Designing a two-helix minibinder for an RxLR effector candidate

A phenylalanine, set among mostly charged and polar residues, marked the site addressed on the RxLR effector candidate protein of Hyaloperonospora arabidopsidis. The binder was a 69-residue miniprotein whose two helices lay along the target's own. All structures and binding effects described here came from computation, not measurement.

Target sequence: MVQQPFHEEALVPRADQSMDEVEEETCSQTGLQVQSDTVRQLESVTCELREDLEHERSRSLDLVDNVTRLPSGRERDRSDFAFAQLENERTQRTLRDELVEARQDISRLRGEICELQTRADSQHHEHKYLLEMLERKGFLHRKKSRTGDKV

Starting binder: PMTPKEERIAALRIMLGSNEMMMRQIRAVLAQMEASGGGRPSRIAKLKRDLKSVIARHARHRAELDALL

The predicted pose of the binder on its target:
């Protein structure tokens, strides 16, 4: 007697409406959490890069001192180092500007995530309120055991 | 007291270290811009040109150091 119910197309609801509601709510919360975690990670990496850039600027100043203290102070060595430092300074300015812009973008994304979370919370409360009202007025039945009034 | 050759070797080693730090910084910021999807194409192109320039400068300094050693 190992039979699957083959004639239960209408009785095998794998895509029932309760699953859709739970799945939609779960996906929405998971998506917002993933976005929030992504923004938090971007902020952390951007902050580390900014700190690295500041440490590199300090090291560049030390290197200038080291080159100027070479015994001969040969013009070629000074000129080569000065040229490389000028190029480095221009590039560091571009890197700094890009990190400032990334920080501004992160701040905007945080605001958008916060607004989406507020909207989702409001929708969740409204949905629960409506379900509670429908249950109180007898339009819905919970999947809890119910004691029949046979007696 | 260092000879002129020894002084050039020391200066090249300093510049090689600085070049490597710059390449690391440019690559890290480029990776962040590509990961976020928010970088302007013109800024990415400028930084890629700067990276290419630092790589070329590093190769020249490395070749001169190797010739002195």
């Amino acid at each position: 007697m190992v039979q699957q119910p083959f004639h239960e197309e209408a009785l095998v609801p794998r895509a029932d409406q309760s699953m859709d509601e739970v799945e939609e709510e779960t996906c929405s919360q998971t998506g917002l959490q993933v976005q929030s975690d992504t923004v938090r990670q971007l902020e952390s990496v951007t902050c580390e890069l900014r700190e690295d850039l500041e440490h590199e600027r300090s090291r560049s100043l030390d290197l200038v001192d080291n080159v100027t203290r070479l015994p001969s102070g040969r013009e070629r060595d000074r000129s080569d180092f000065a040229f490389a430092q000028l190029e480095n300074e221009r590039t560091q300015r571009t890197l700094r500007d890009e990190l400032v812009e990334a920080r501004q973008d992160i701040s905007r994304l945080r605001g958008e995530i916060c607004e989406l979370q507020t909207r989702a919370d409001s929708q969740h409360h409204e949905h629960k309120y409506l379900l509670e009202m429908l249950e109180r007025k007898g339009f819905l039945h919970r999947k809890k055991s119910r004691t029949g009034d046979k007696v | 007291p260092m000879t002129p050759k020894e002084e050039r070797i020391a200066a090249l080693r300093i510049m090689l270290g600085s070049n490597e730090m710059m390449m690391r910084q440019i690559r890290a910021v480029l990776a962040q811009m590509e990961a976020s999807g928010g970088g302007r194409p013109s800024r990415i192109a400028k930084l890629k040109r700067d990276l290419k320039s630092v790589i070329a400068r590093h190769a020249r300094h490395r070749a001169e150091l190797d010739a002195l050693l």

Each mutant of the binder was compared with the baseline, the best design so far.

The first mutant was M15→E/M21→E/Q32→I/S36→Y. M15 had rested on target D80 and F81, M21 on target E56 and R59, Q32 on target V45, T46 and L49, and S36 on target L42. It scored far below the baseline and could not be placed reliably. The glutamates may have been repelled by target D80 and E56, though no mutation was isolated.

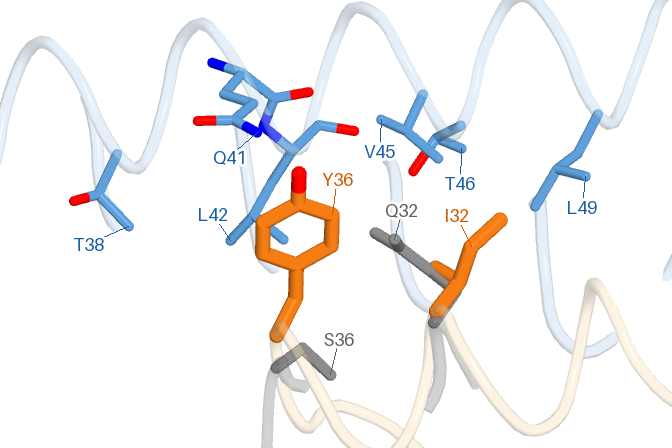
Binder Q32→I and S36→Y, laid onto the earlier pose near target L42, V45, T46 and L49, with old side chains gray, new ones orange and target residues blue. These views use one predicted model apiece and draw its polar contacts as dashes; some don't hold up in repeat predictions, and the text doesn't count them.

In M22→R/S36→F/K46→N/R57→E, the old residues had touched target N88, T91 and Q92 (from M22), L42 (from S36), T94 (from K46), and A84, E87 and N88 (from R57). This mutant also scored far below the baseline, with no dependable pose. Reversing the charge at position 57 plausibly turned a salt bridge with target E87 into a repulsion.

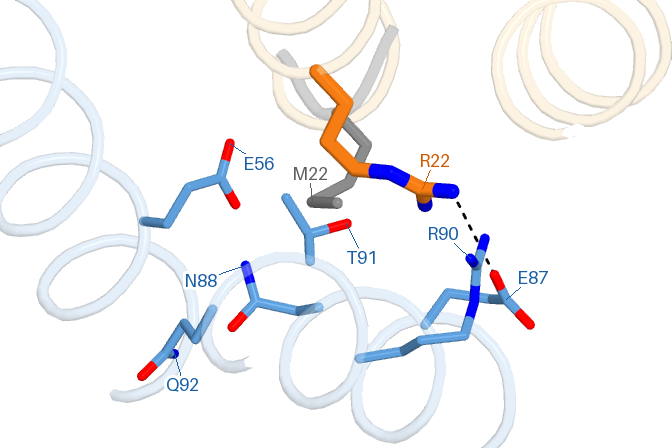
Binder M22→R near target N88, T91 and Q92.

R43→H replaced an arginine that lay against target T94 and formed salt bridges with E98 and E101. It scored about level with the baseline and was not kept. The binder took a different pose, with H43 on target F83, so the tie said little about the value of those salt bridges.

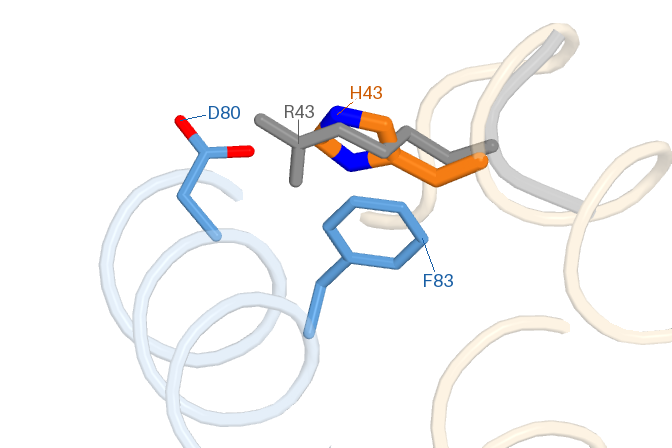
Binder R43→H near target D80 and F83, with the old binder laid onto the new pose.

The same mutation returned in M22→G/I26→L/R43→H/S53→R. M22 and I26 had both touched target T91, while S53 only grazed target E87. The mutant scored above the baseline and replaced it, carrying all four mutations forward. H43 now lay on target T94 and D97 and hydrogen-bonded to E98, and R53 rested on target E87, though close to the positive R90. G22 and L26 hardly reached the target. The histidine and arginine may have suited this acidic stretch, but neither could be credited alone.

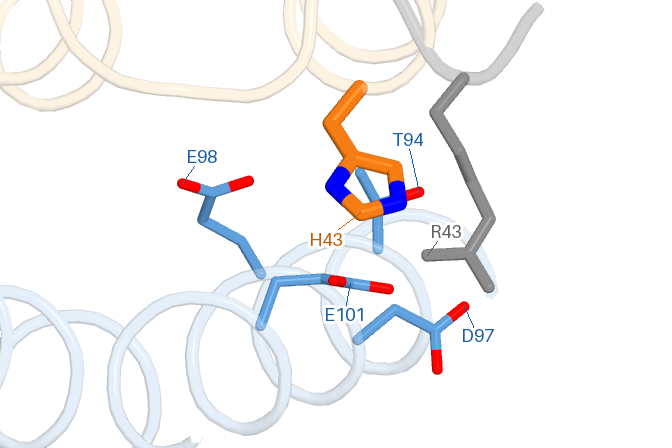
Binder R43→H among target T94, D97, E98 and E101.

K46→A shortened a lysine in the second helix that leaned on target T94. It scored below the baseline. The binder moved to another pose, with A46 against target F83, suggesting that the long side chain had helped align the helices.

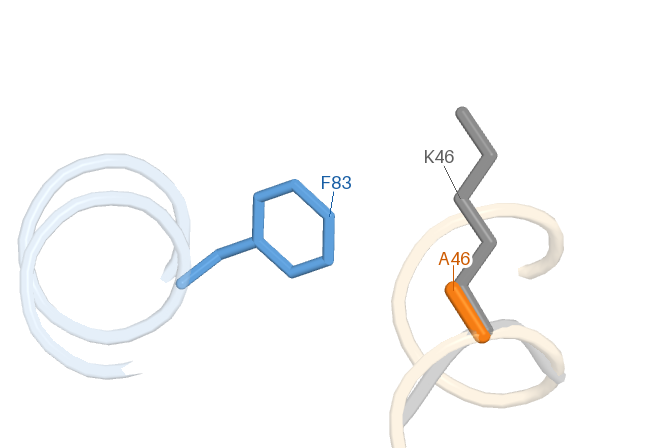
Binder K46→A beside target F83, with the old binder laid onto the new pose.

N19→D added a charge at a first-helix position with no steady target contact. The score was essentially unchanged, and the baseline stood. D19 just brushed target R59, while binder R57 came near that same positive residue and V29 lost target L95. Any small attraction may have been offset.

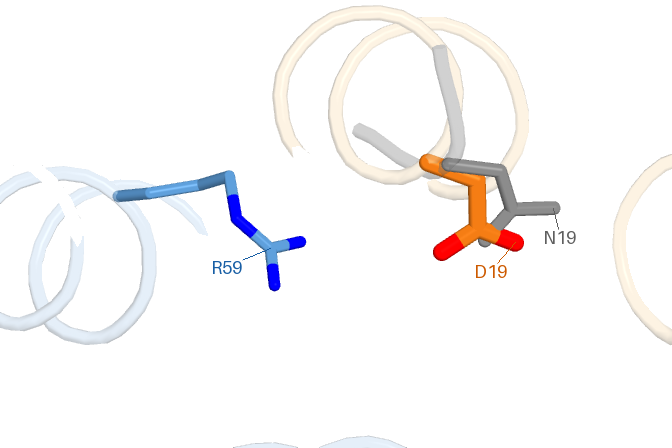
Binder N19→D near target R59.

Next came R8→K/A11→G/S36→D/R53→Y. R8 had formed salt bridges with target D77 and D80, and A11, S36 and R53 had touched target D77, Q41 and E87, respectively. The mutant scored far below the baseline, and its position was uncertain. Lysine keeps the charge but lacks arginine's broad hydrogen-bonding head, and glycine loosens helices, so either could have contributed.

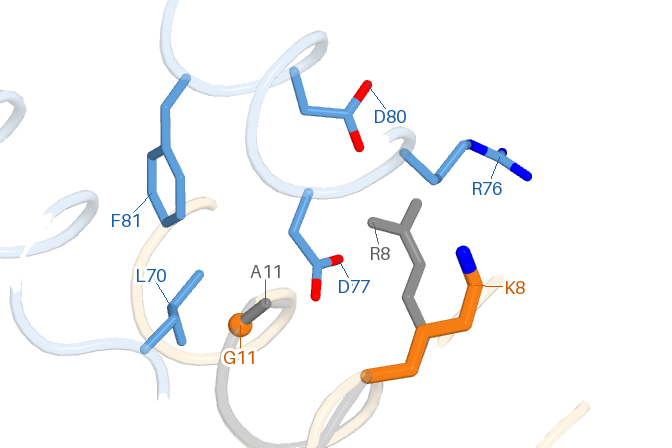
Binder R8→K and A11→G, laid onto the earlier pose near target R76, D77, D80 and F81.

In E7→F/A11→V/K46→Q/R53→Y, the glutamate had engaged a target loop, touching P71, hydrogen-bonding to S72 and pairing with R74. The other residues had met target D77, T94 and E87. The score fell far below the baseline, and no reliable pose emerged. Phenylalanine can make none of the glutamate's polar bonds, a likely cost, though valine might also have crowded position 11.

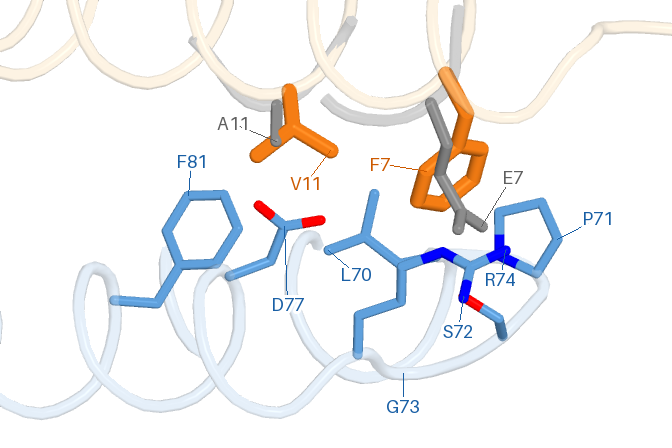
Binder E7→F and A11→V, laid onto the earlier pose near target P71, S72, R74 and D77.

A11→Q changed only the alanine that sat against target D77. It scored far below the baseline. The pose shifted, Q11 found no steady partner, and binder E7 lost its contact with target P71 and a hydrogen bond to S72. A new salt bridge from binder D50 to target R90 did not compensate. The alanine's small size probably let the first helix approach closely.

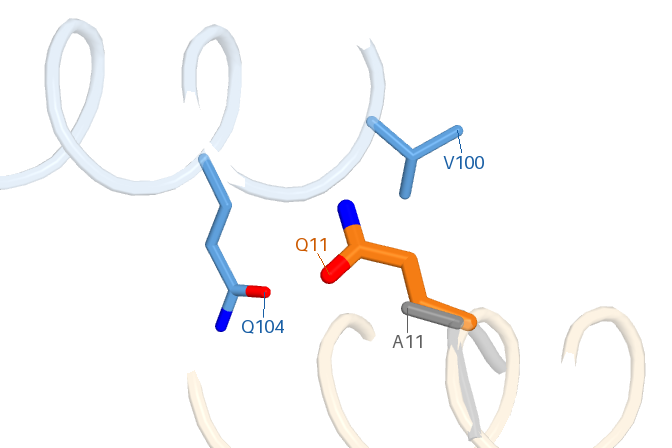
Binder A11→Q with target V100 and Q104, the old binder laid onto the new pose.

M15→E, now made alone, replaced the methionine lying on target D80 and F81. This mutant scored far below the baseline and had no well-defined placement. A flexible nonpolar chain suits an aromatic ring, whereas glutamate presumably gave up that packing and set a negative charge beside an aspartate.

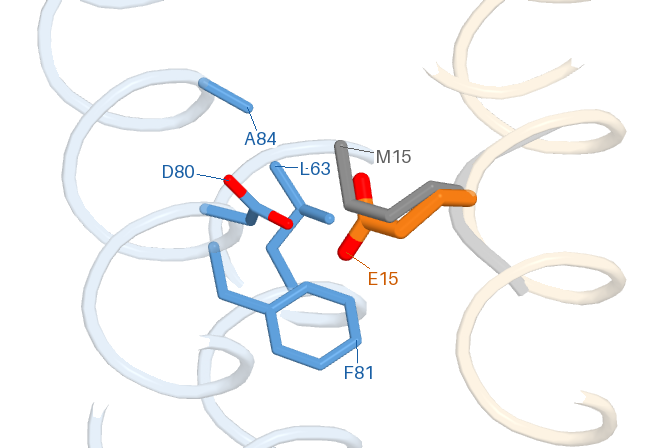
Binder M15→E, laid onto the earlier pose near target L63, D80, F81 and A84.

In I14→F/M33→I/A35→V/K46→P, I14 had touched target N66 and F81, M33 target E98, and K46 target T94, while A35 had no steady partner. The result scored far below the baseline. In a shifted pose, F14 met target L61 and V64, P46 met target E51, and binder E7 and A11 lost contacts. Proline may have distorted the second helix, and the bulkier ring may have displaced the first.

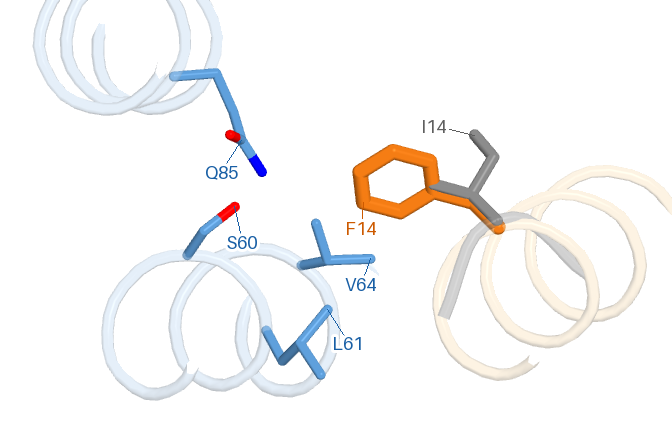
Binder I14→F near target L61 and V64, with the old binder laid onto the new pose.

R8→E/A35→R/S36→V/D50→N altered the arginine paired with target D77 and D80, an alanine without a steady contact, the serine on target Q41, and the aspartate hydrogen-bonded to target T91. It scored far below the baseline, with no convincing pose. A glutamate facing two aspartates was the likeliest cause, although the other mutations could not be excluded.

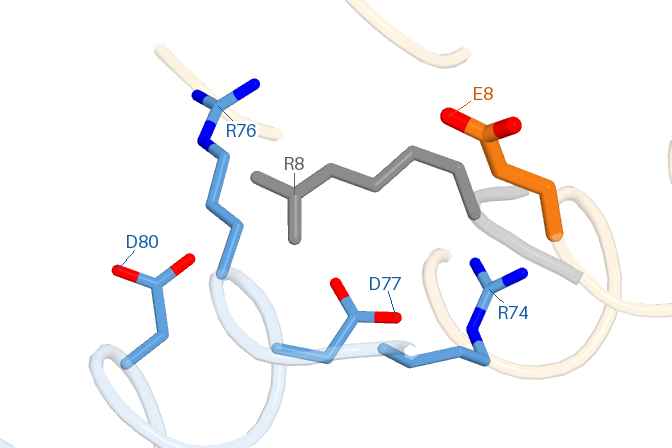
Binder R8→E near target R74, R76, D77 and D80.

S18→D replaced a first-helix serine that hydrogen-bonded to target R59. The mutant scored below the baseline. D18 did form a salt bridge, but with target R96 and in a different pose. Perhaps the original spot suited a small hydroxyl better than a carboxylate, even with a positive partner nearby.

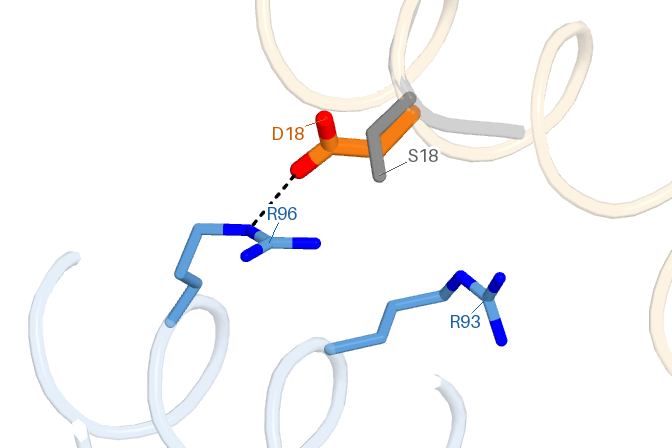
Binder S18→D near target R93 and R96, with the old binder laid onto the new pose.

L47→A trimmed a second-helix leucine nestled against target T94 and L95. Its score was far below the baseline, and the binder could not be positioned with confidence. Alanine was probably too short to fill this nonpolar patch on a largely polar surface.

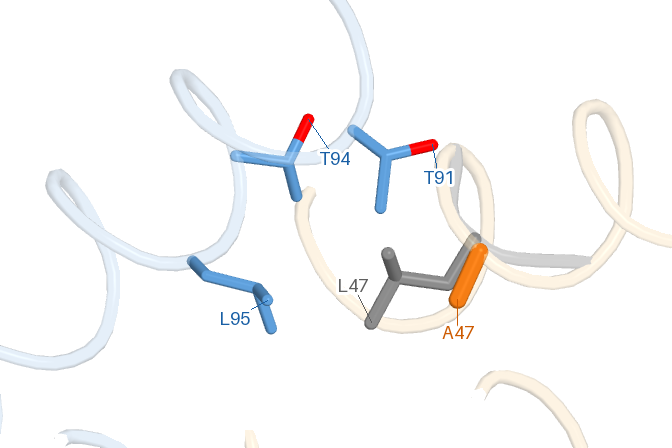
Binder L47→A, laid onto the earlier pose near target T91, T94 and L95.

The residues changed in A11→D/I14→V/Q32→E/R53→M had touched target D77 (from A11), N66 and F81 (from I14), E48 (from Q32) and E87 (from R53). This combination scored far below the baseline. The binder relocated, with D11 meeting target V100, R103 and Q104 and the other new residues making no steady contact. In the old pose, D11 and E32 would each have faced an acid, which may explain the move.

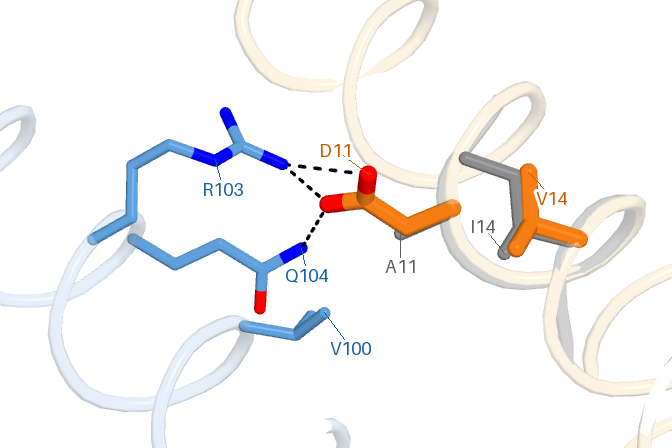
Binder A11→D and I14→V with target V100, R103 and Q104, the old binder laid onto the new pose.

H58→Y changed a second-helix residue with no steady target contact. It scored above the baseline and was carried forward. The tyrosine made no steady contact either, but binder H61, about a turn away, now rested on target D80. The benefit may have been indirect, and the contacts did not fully explain it.

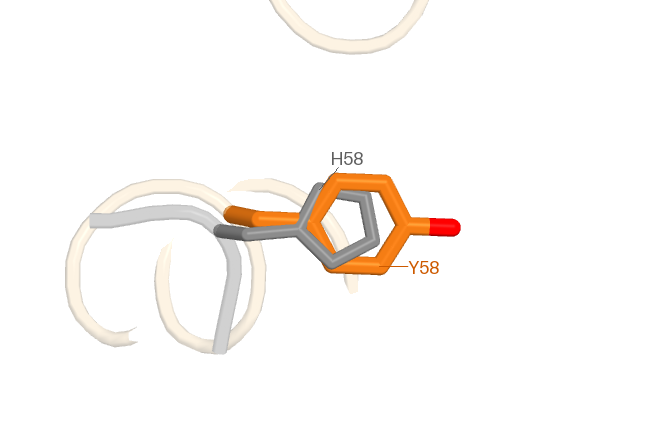
Binder H58→Y, with no target residue close enough to be drawn.

V29→P replaced a first-helix valine that sat against target D52 and L95. It scored far below the baseline and gave no trustworthy pose. Proline lacks the amide hydrogen that helical hydrogen bonding needs, so it probably disturbed the helix along with the valine's packing.

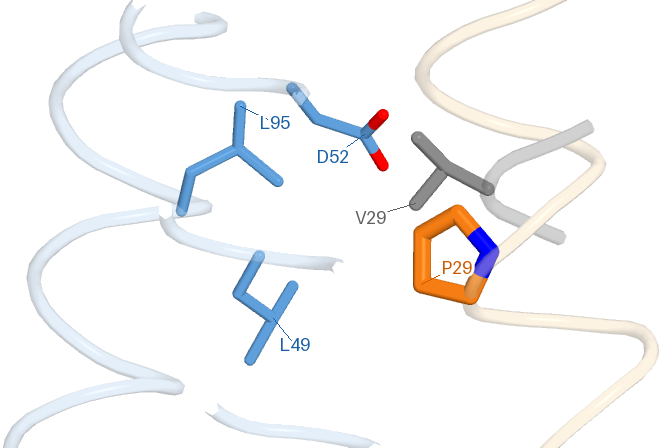
Binder V29→P near target L49, D52 and L95.

The best design overall was therefore M22→G/I26→L/R43→H/S53→R/H58→Y. It scored far above the starting binder, and its interface was predicted with confidence.

Final binder: PMTPKEERIAALRIMLGSNEMGMRQLRAVLAQMEASGGGRPSHIAKLKRDLKRVIARYARHRAELDALL

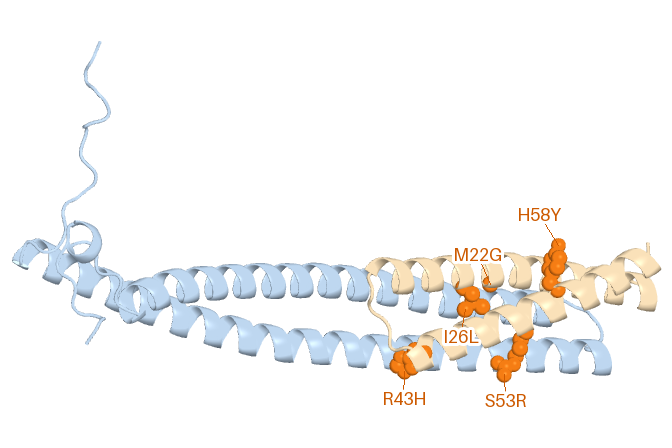
The final complex, with the target pale blue, the binder pale orange and side chains that differ from the start as orange spheres.

Taken together, the predictions favored intact helices that matched the target's charges and covered its few nonpolar patches. Single mutations gave the clearest evidence, supporting a small residue at binder position 11 against target D77, methionine at 15 on target F81, serine at 18 beside target R59, a long side chain at 46 on target T94, and leucine at 47 on target T94 and L95. Tyrosine was preferred to histidine at 58, outside the contact surface.

With less certainty, since they changed only in combinations, the predictions favored glutamate at binder position 7 for the target loop, arginine at 8 for target D77 and D80, and arginines at 53 and 57 for target E87. Histidine at 43 fitted against target E98 when accompanied by other mutations. The changes they disfavored were acids facing the target's acidic patches, added bulk at 11, shortened side chains at 46 or 47, and proline within the helices.